The target is a bacterial DUF3841 domain-containing protein, possibly a single domain of it: MDHTDHKVRLYSAQSELVVKILERDGVCFSKKEYVIKKYEESAPIFIAAYDWFVTAAEKYLPKPKGAEYPYWAFLDKHSVDQPADSKSLELWIPLDEVLFFDMYDWNKVLCLQYIGETKADEEQFHQMIRDYGIRKESDIILTNFYPHLKRQVQDSWIRLFRHHENIKQGNTESVGSVQAGLWQLKKEWML

The starting design is a 63-residue minibinder: RRRGFLIFLKNLLKVFGVDINDDGSQDAKLKFVFKAAQKAFGFFDEELENMSPKELKEEVKKV

Computed backbone of the complex, before any changes:
Amino acid sequence: MDHTDHKVRLYSAQSELVVKILERDGVCFSKKEYVIKKYEESAPIFIAAYDWFVTAAEKYLPKPKGAEYPYWAFLDKHSVDQPADSKSLELWIPLDEVLFFDMYDWNKVLCLQYIGETKADEEQFHQMIRDYGIRKESDIILTNFYPHLKRQVQDSWIRLFRHHENIKQGNTESVGSVQAGLWQLKKEWML
Amino acid sequence: RRRGFLIFLKNLLKVFGVDINDDGSQDAKLKFVFKAAQKAFGFFDEELENMSPKELKEEVKKV
Repeated sequence: MDHTDHKVRLYSAQSELVVKILERDGVCFSKKEYVIKKYEESAPIFIAAYDWFVTAAEKYLPKPKGAEYPYWAFLDKHSVDQPADSKSLELWIPLDEVLFFDMYDWNKVLCLQYIGETKADEEQFHQMIRDYGIRKESDIILTNFYPHLKRQVQDSWIRLFRHHENIKQGNTESVGSVQAGLWQLKKEWML
Repeated sequence: RRRGFLIFLKNLLKVFGVDINDDGSQDAKLKFVFKAAQKAFGFFDEELENMSPKELKEEVKKV
């Protein structure tokens, strides 16, 4: 992991608009409307996951005034493939500006899935919902038919943040792919 | 990373109600979910992007 005691190198794919705002204002915040534009017809699912993240993440990384939604960044520059109309930013960021997690755990939140403490815990959860007759795990979140299961799934998502302190200290052994949440981007972070 | 992306795509297709064994009636939905998965995962593979919906569904079934 490329870092000093206080900063880390991260990579983020951003639109030309974000780059222009950074050049003009020195700082840029993500907004719900940007996420809606990004995901188009798919946006409702991503908005649900992002809304949860915003609420839960503030306990671990205080949200500055002006921040709404997070930006994403990645430790490995190969995790930031991009379409032709976006820019790959190389960033050098203070560690106290970054919330770290495993990308594959975030993928589970995006898919409205339970995050188990272990693989066995996840298998037990999946078997239980099959026994309930639930064919689509996402229906637990998307409907109101299973309120106690919804609470259980949402409570499990807190496990997303279980790797944060280890990653900050440079230990990524148990993490499949390091992803980072940022409340803002700053021009002074750009390399 | 291709395998990880296909697993994510498979799971995201389930969320959006796309049946990967369909007769092509959901190809438009498959396309926008695929694009969303690319953006969320950060993975833009030219081979996958150039596949027909049928070919892409076959790749998803392998994982």

The binder meets the target with two helices and the loops at either end of them. Its first helix lies against a largely nonpolar surface that includes target I45, F46, L110 and C111. Its second helix covers target K38 to E41 and also reaches target F46, M103 and Y104. The binder's loops touch the target stretch from H78 to P83.

All structures and outcomes here come from a structural model, so they are plausible predictions that no experiment has checked. Each candidate is made from the parent, meaning the best design so far, and is compared with it.

## F8L

What happens when F8, in the binder's first helix, becomes leucine? F8L is predicted to be severely damaging. In the parent, the ring rests against target N107, L110 and C111, but with leucine the binder cannot be placed reliably on the target. Leucine is also hydrophobic, which suggests that this spot depends on phenylalanine's particular size and shape. The parent keeps F8.

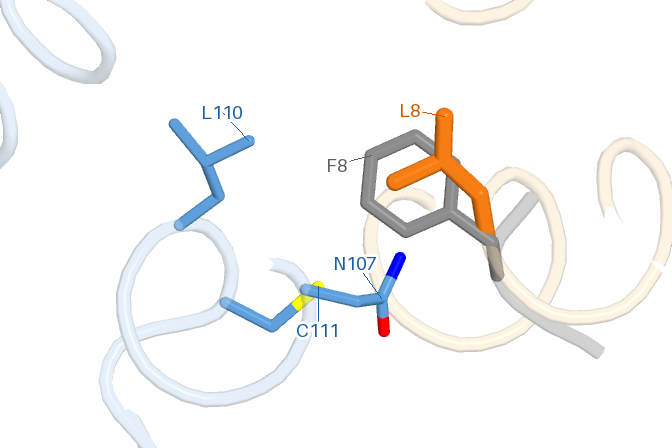
F8L beside target N107, L110 and C111, with the old side chain in gray, the new one in orange and target residues in blue. Here and below, any dashes link polar atoms that lie close in one sampled model; only those that persist from model to model count as bonds in the text.

## R1S

How does the binder fare with serine in place of its N-terminal arginine? The predicted effect of R1S is negative. Binder R1 hydrogen-bonds to the backbone of target H78 and touches target S79, whereas serine makes no lasting contact. Farther away, binder A36 loses touch with target Y39. Serine is probably too short to bridge the gap that arginine spans, and the edit is dropped.

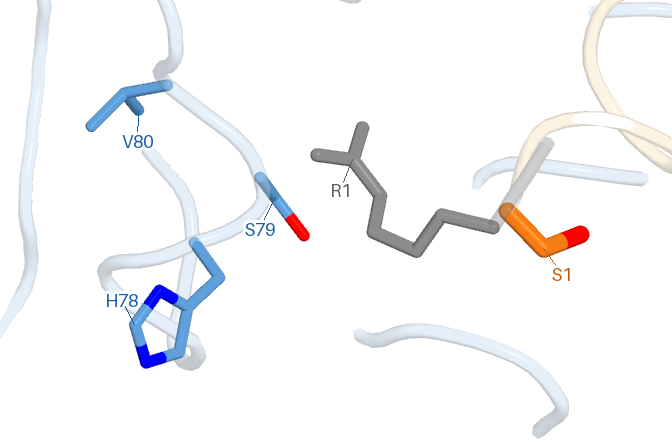
R1S with target H78, S79 and V80.

## F44T

What does threonine do at F44, in the loop after the binder's second helix? F44T has a strongly negative predicted effect. Binder F44 lies along target D81, Q82 and P83, and its backbone hydrogen-bonds to D81. The candidate has no dependable bound arrangement to compare with this. A short side chain branched at its beta carbon may cover too little of the target loop, or may bend the binder's own loop differently. F44 stays.

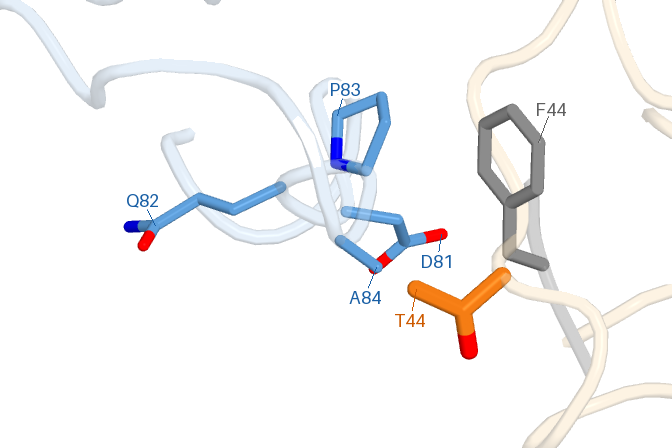
F44T beside target D81, Q82, P83 and A84.

## G4P

What follows from replacing G4, early in the binder's first helix, with proline? G4P is predicted to be advantageous. Glycine only grazes target Y104, while the proline ring settles against it. Proline often pairs well with aromatic rings, and its rigid backbone suits the first turn of a helix, so both packing and stiffness may contribute. This candidate becomes the parent.

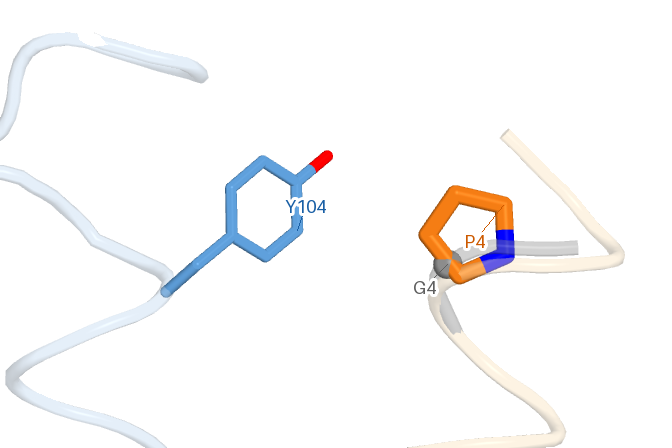
G4P next to target Y104.

## N11Q

Does lengthening binder N11 by one methylene group matter? N11Q is predicted to be highly damaging. From the first helix, glutamine touches target C111 and Q113 just as asparagine does, and binder F16 even gains contact with target F46. These contacts do not explain the result. The parent retains N11.

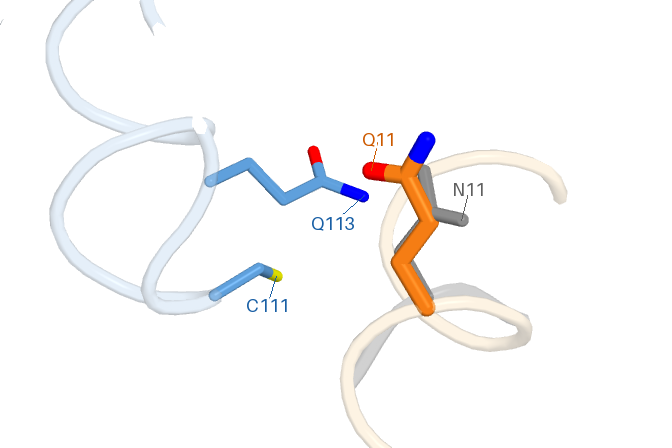
N11Q with target C111 and Q113.

## V15A

What is the effect of trimming V15, in the binder's first helix, to alanine? For V15A, the predicted effect is strongly negative. Valine sits among target I45, C111 and S138. Alanine leaves I45, touches target C111 and Q113, and forms backbone hydrogen bonds with target E137 and S138.

Its neighbours shift as well. Binder N11 exchanges its packing against target C111 and Q113 for a backbone hydrogen bond to Q113, binder K14 meets target E137, and binder F16 trades target S42 for S138. Losing valine's bulk seems to let the helix settle differently, and the new hydrogen bonds apparently do not compensate. The edit is discarded.

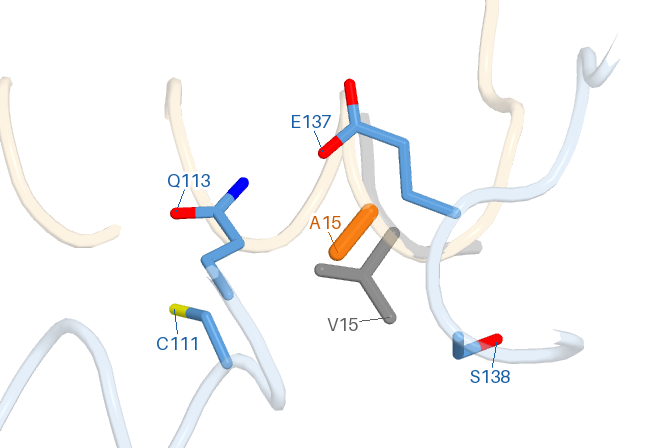
V15A with target C111, Q113, E137 and S138, the old binder laid onto the new pose.

## F8Y

How does the design respond to a hydroxyl on the ring of binder F8? F8Y is predicted to be very damaging. Tyrosine still touches target N107 and C111 but loses target L110. Burying a hydroxyl without a partner is costly, so the ring may shift away from that nonpolar residue. Together with F8L, this suggests that neither aromatic nor hydrophobic character is enough alone. The parent is unchanged.

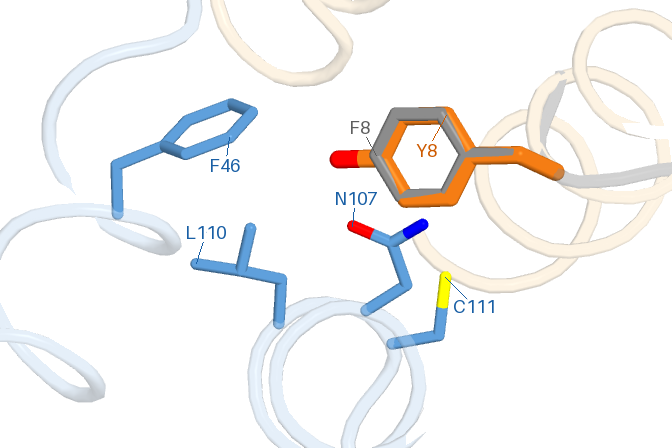
F8Y among target F46, N107, L110 and C111.

## V15Y

What if binder V15 grows into a tyrosine? The predicted effect of V15Y is sharply negative. Where valine fits against target I45, C111 and S138, tyrosine leaves the model unable to settle on a binding mode. The ring is probably too large for the space. Since alanine also fares badly, the position seems to need a nonpolar side chain of intermediate size, and valine remains.

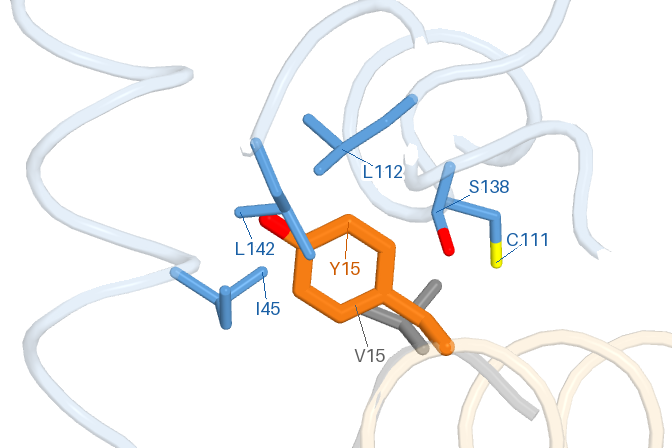
V15Y laid onto the parent's pose, with target I45, C111, L112, S138 and L142.

## F32R

What comes of swapping F32, in the binder's second helix, for arginine? F32R has a positive predicted effect. Both side chains lie against target E41, so the partner stays the same while the chemistry changes. A positive, water-friendly side chain plausibly suits a glutamate better than a hydrophobic ring does, although no salt bridge is seen between them. F32R joins G4P in the parent.

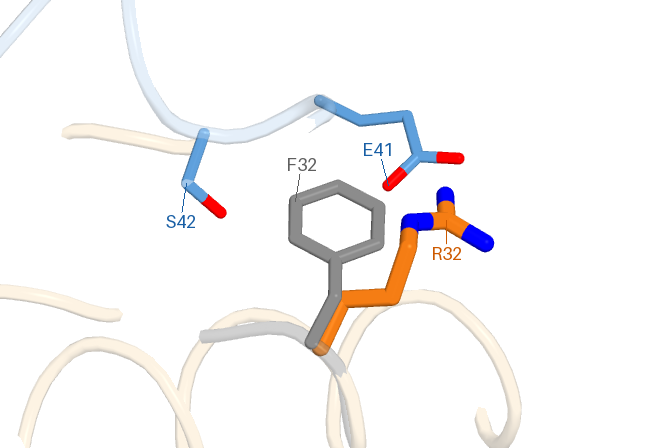
F32R beside target E41 and S42.

## R1T

How does threonine perform at the binder's N-terminus? R1T is predicted to be severely damaging. Like serine, threonine finds no stable partner, giving up the hydrogen bond to the backbone of target H78 and the contact with target S79. Both results point to a need for reach, though the contacts do not show why the penalty is larger here. R1 is kept.

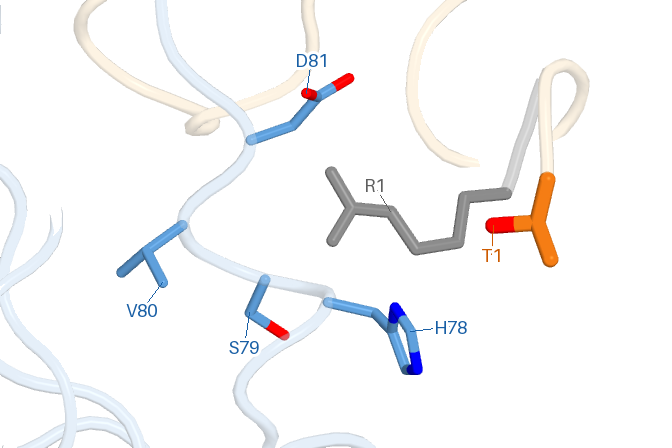
R1T with target H78, S79, V80 and D81.

## F44Y

What happens when binder F44 becomes tyrosine? F44Y is predicted to be tolerated, leaving the candidate about level with the parent. Tyrosine keeps the backbone hydrogen bond to target D81 and rests against D81 and P83, though no longer against target Q82. Binder R1 gains a salt bridge with target D81, and binder K39 gains contact with target Y39. This fairly polar target loop seems able to accommodate a hydroxyl, but with no clear gain the parent keeps F44.

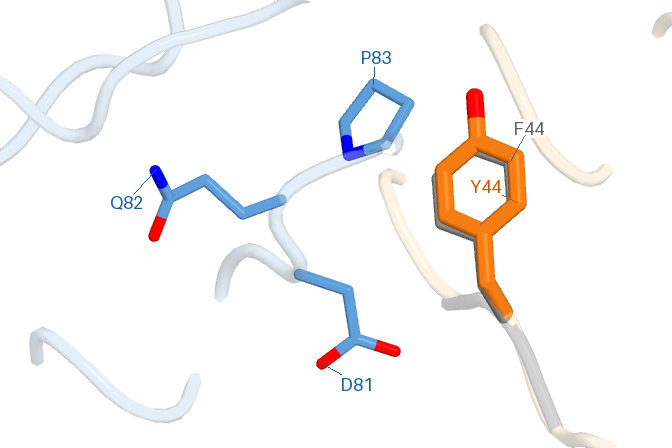
F44Y alongside target D81, Q82 and P83.

## K14E

What does reversing the charge at K14, in the binder's first helix, do? K14E is predicted to be advantageous. Lysine only brushes target K136 and S138, whereas glutamate lies against K136 and hydrogen-bonds to S138. Next door, binder V15 moves its contact from target S138 to L112. The likely benefit comes from replacing a like charge near a target lysine with an opposite one that also accepts a hydrogen bond. The parent now carries G4P, K14E and F32R.

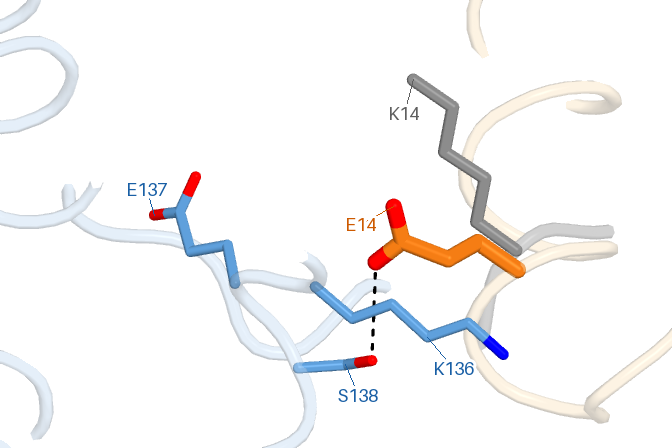
K14E with target K136, E137 and S138.

## A40P

How does proline fare at A40, near the end of the binder's second helix? The predicted effect of A40P is strongly negative. Proline keeps alanine's contacts with target Y39 and F46 and adds target L110. However, binder K39 loses its hydrogen bond to the backbone of target K38, binder E14 loses its bond to target S138, and binder V15 parts from target L112. Proline lacks the backbone NH needed this late in a helix, so distortion, crowding or both may unsettle the interface. The edit is not carried forward.

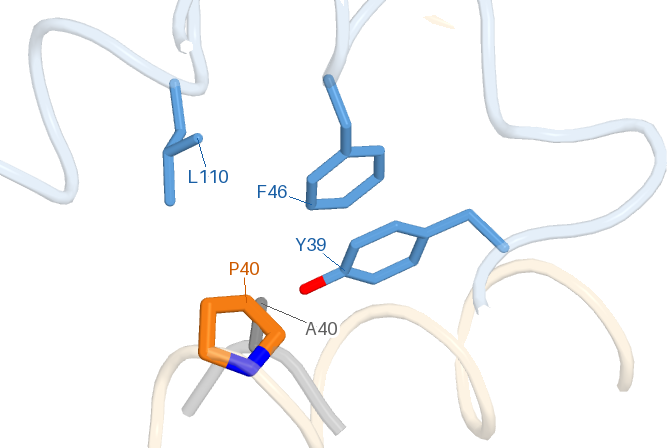
A40P against target Y39, F46 and L110.

## F44R

What if arginine takes the place of binder F44? F44R is predicted to be tolerated, with essentially no overall change. Arginine still touches target D81, but the backbone hydrogen bond and the contacts with target Q82 and P83 disappear, as does the contact between binder V15 and target L112. An aromatic ring therefore seems dispensable here. Phenylalanine, tyrosine and arginine are all large and unbranched at the beta carbon, which may be what separates them from threonine. The parent stays as it is.

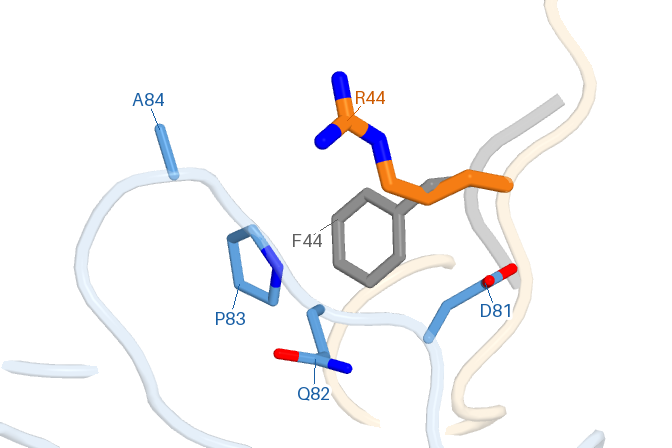
F44R beside target D81, Q82, P83 and A84.

## A40V

What is the result of enlarging binder A40 to valine? A40V is predicted to be damaging, though less so than proline. Valine likewise adds target L110 to the existing contacts with target Y39 and F46, while binder V15 loses target L112. That loss also occurs with the tolerated F44R, so it is unlikely to be the whole cause. More plausibly, valine crowds a tight spot and suits a helix less well than alanine. A40 is retained.

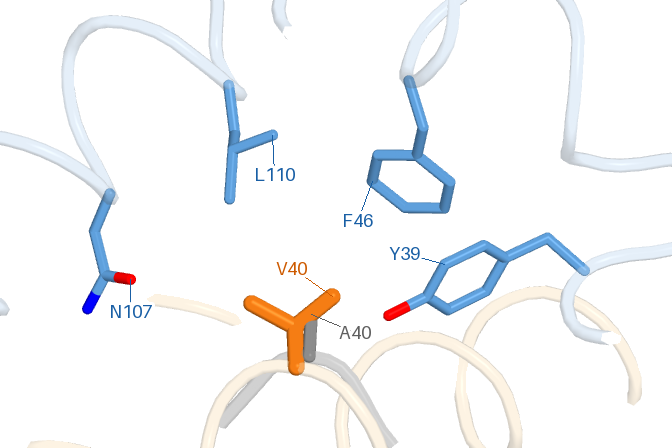
A40V among target Y39, F46, N107 and L110.

## What this target wants

The best design combines G4P, K14E and F32R, and their joint predicted effect relative to the start is strongly positive. Its interface is modelled with confidence, and its sequence is: RRRPFLIFLKNLLEVFGVDINDDGSQDAKLKRVFKAAQKAFGFFDEELENMSPKELKEEVKKV

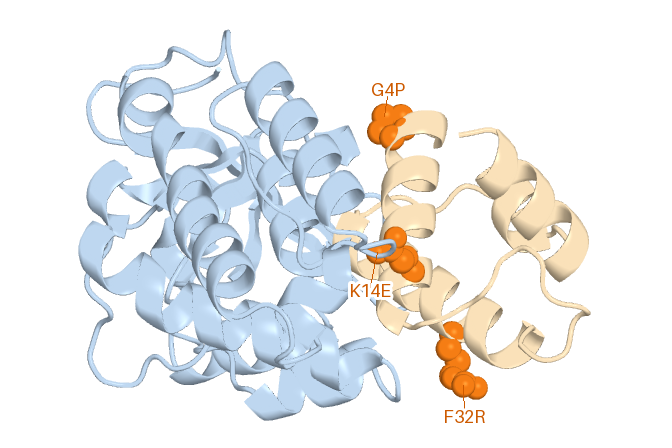
The whole final complex, with the target in pale blue, the binder in pale orange and the side chains changed by G4P, K14E and F32R as orange spheres.

The predictions favor a closely fitted nonpolar centre. Binder F8 covers target N107, L110 and C111, binder V15 sits against target I45, C111 and L112, and the small binder A40 meets target Y39 and F46. Beside them, binder N11 is preferred over glutamine and hydrogen-bonds to target Q113 in the final model. Binder L12, F16, A36, K39, F41 and G42 also form part of the interface, but no edit tests them.

Around this centre, the predictions favor proline at binder position 4 against target Y104, glutamate at 14 near target K136 and S138, and arginine at 32 beside target E41. The binder's loops appear to need large side chains: arginine at position 1 to reach target H78, and phenylalanine, tyrosine or arginine at 44 along target D81.

The predictions argue against short side chains at those loop positions, a hydroxyl on binder F8, proline at binder position 40, and resizing the central residues. They favor leaving the centre's fit intact while matching charge and shape at its edges.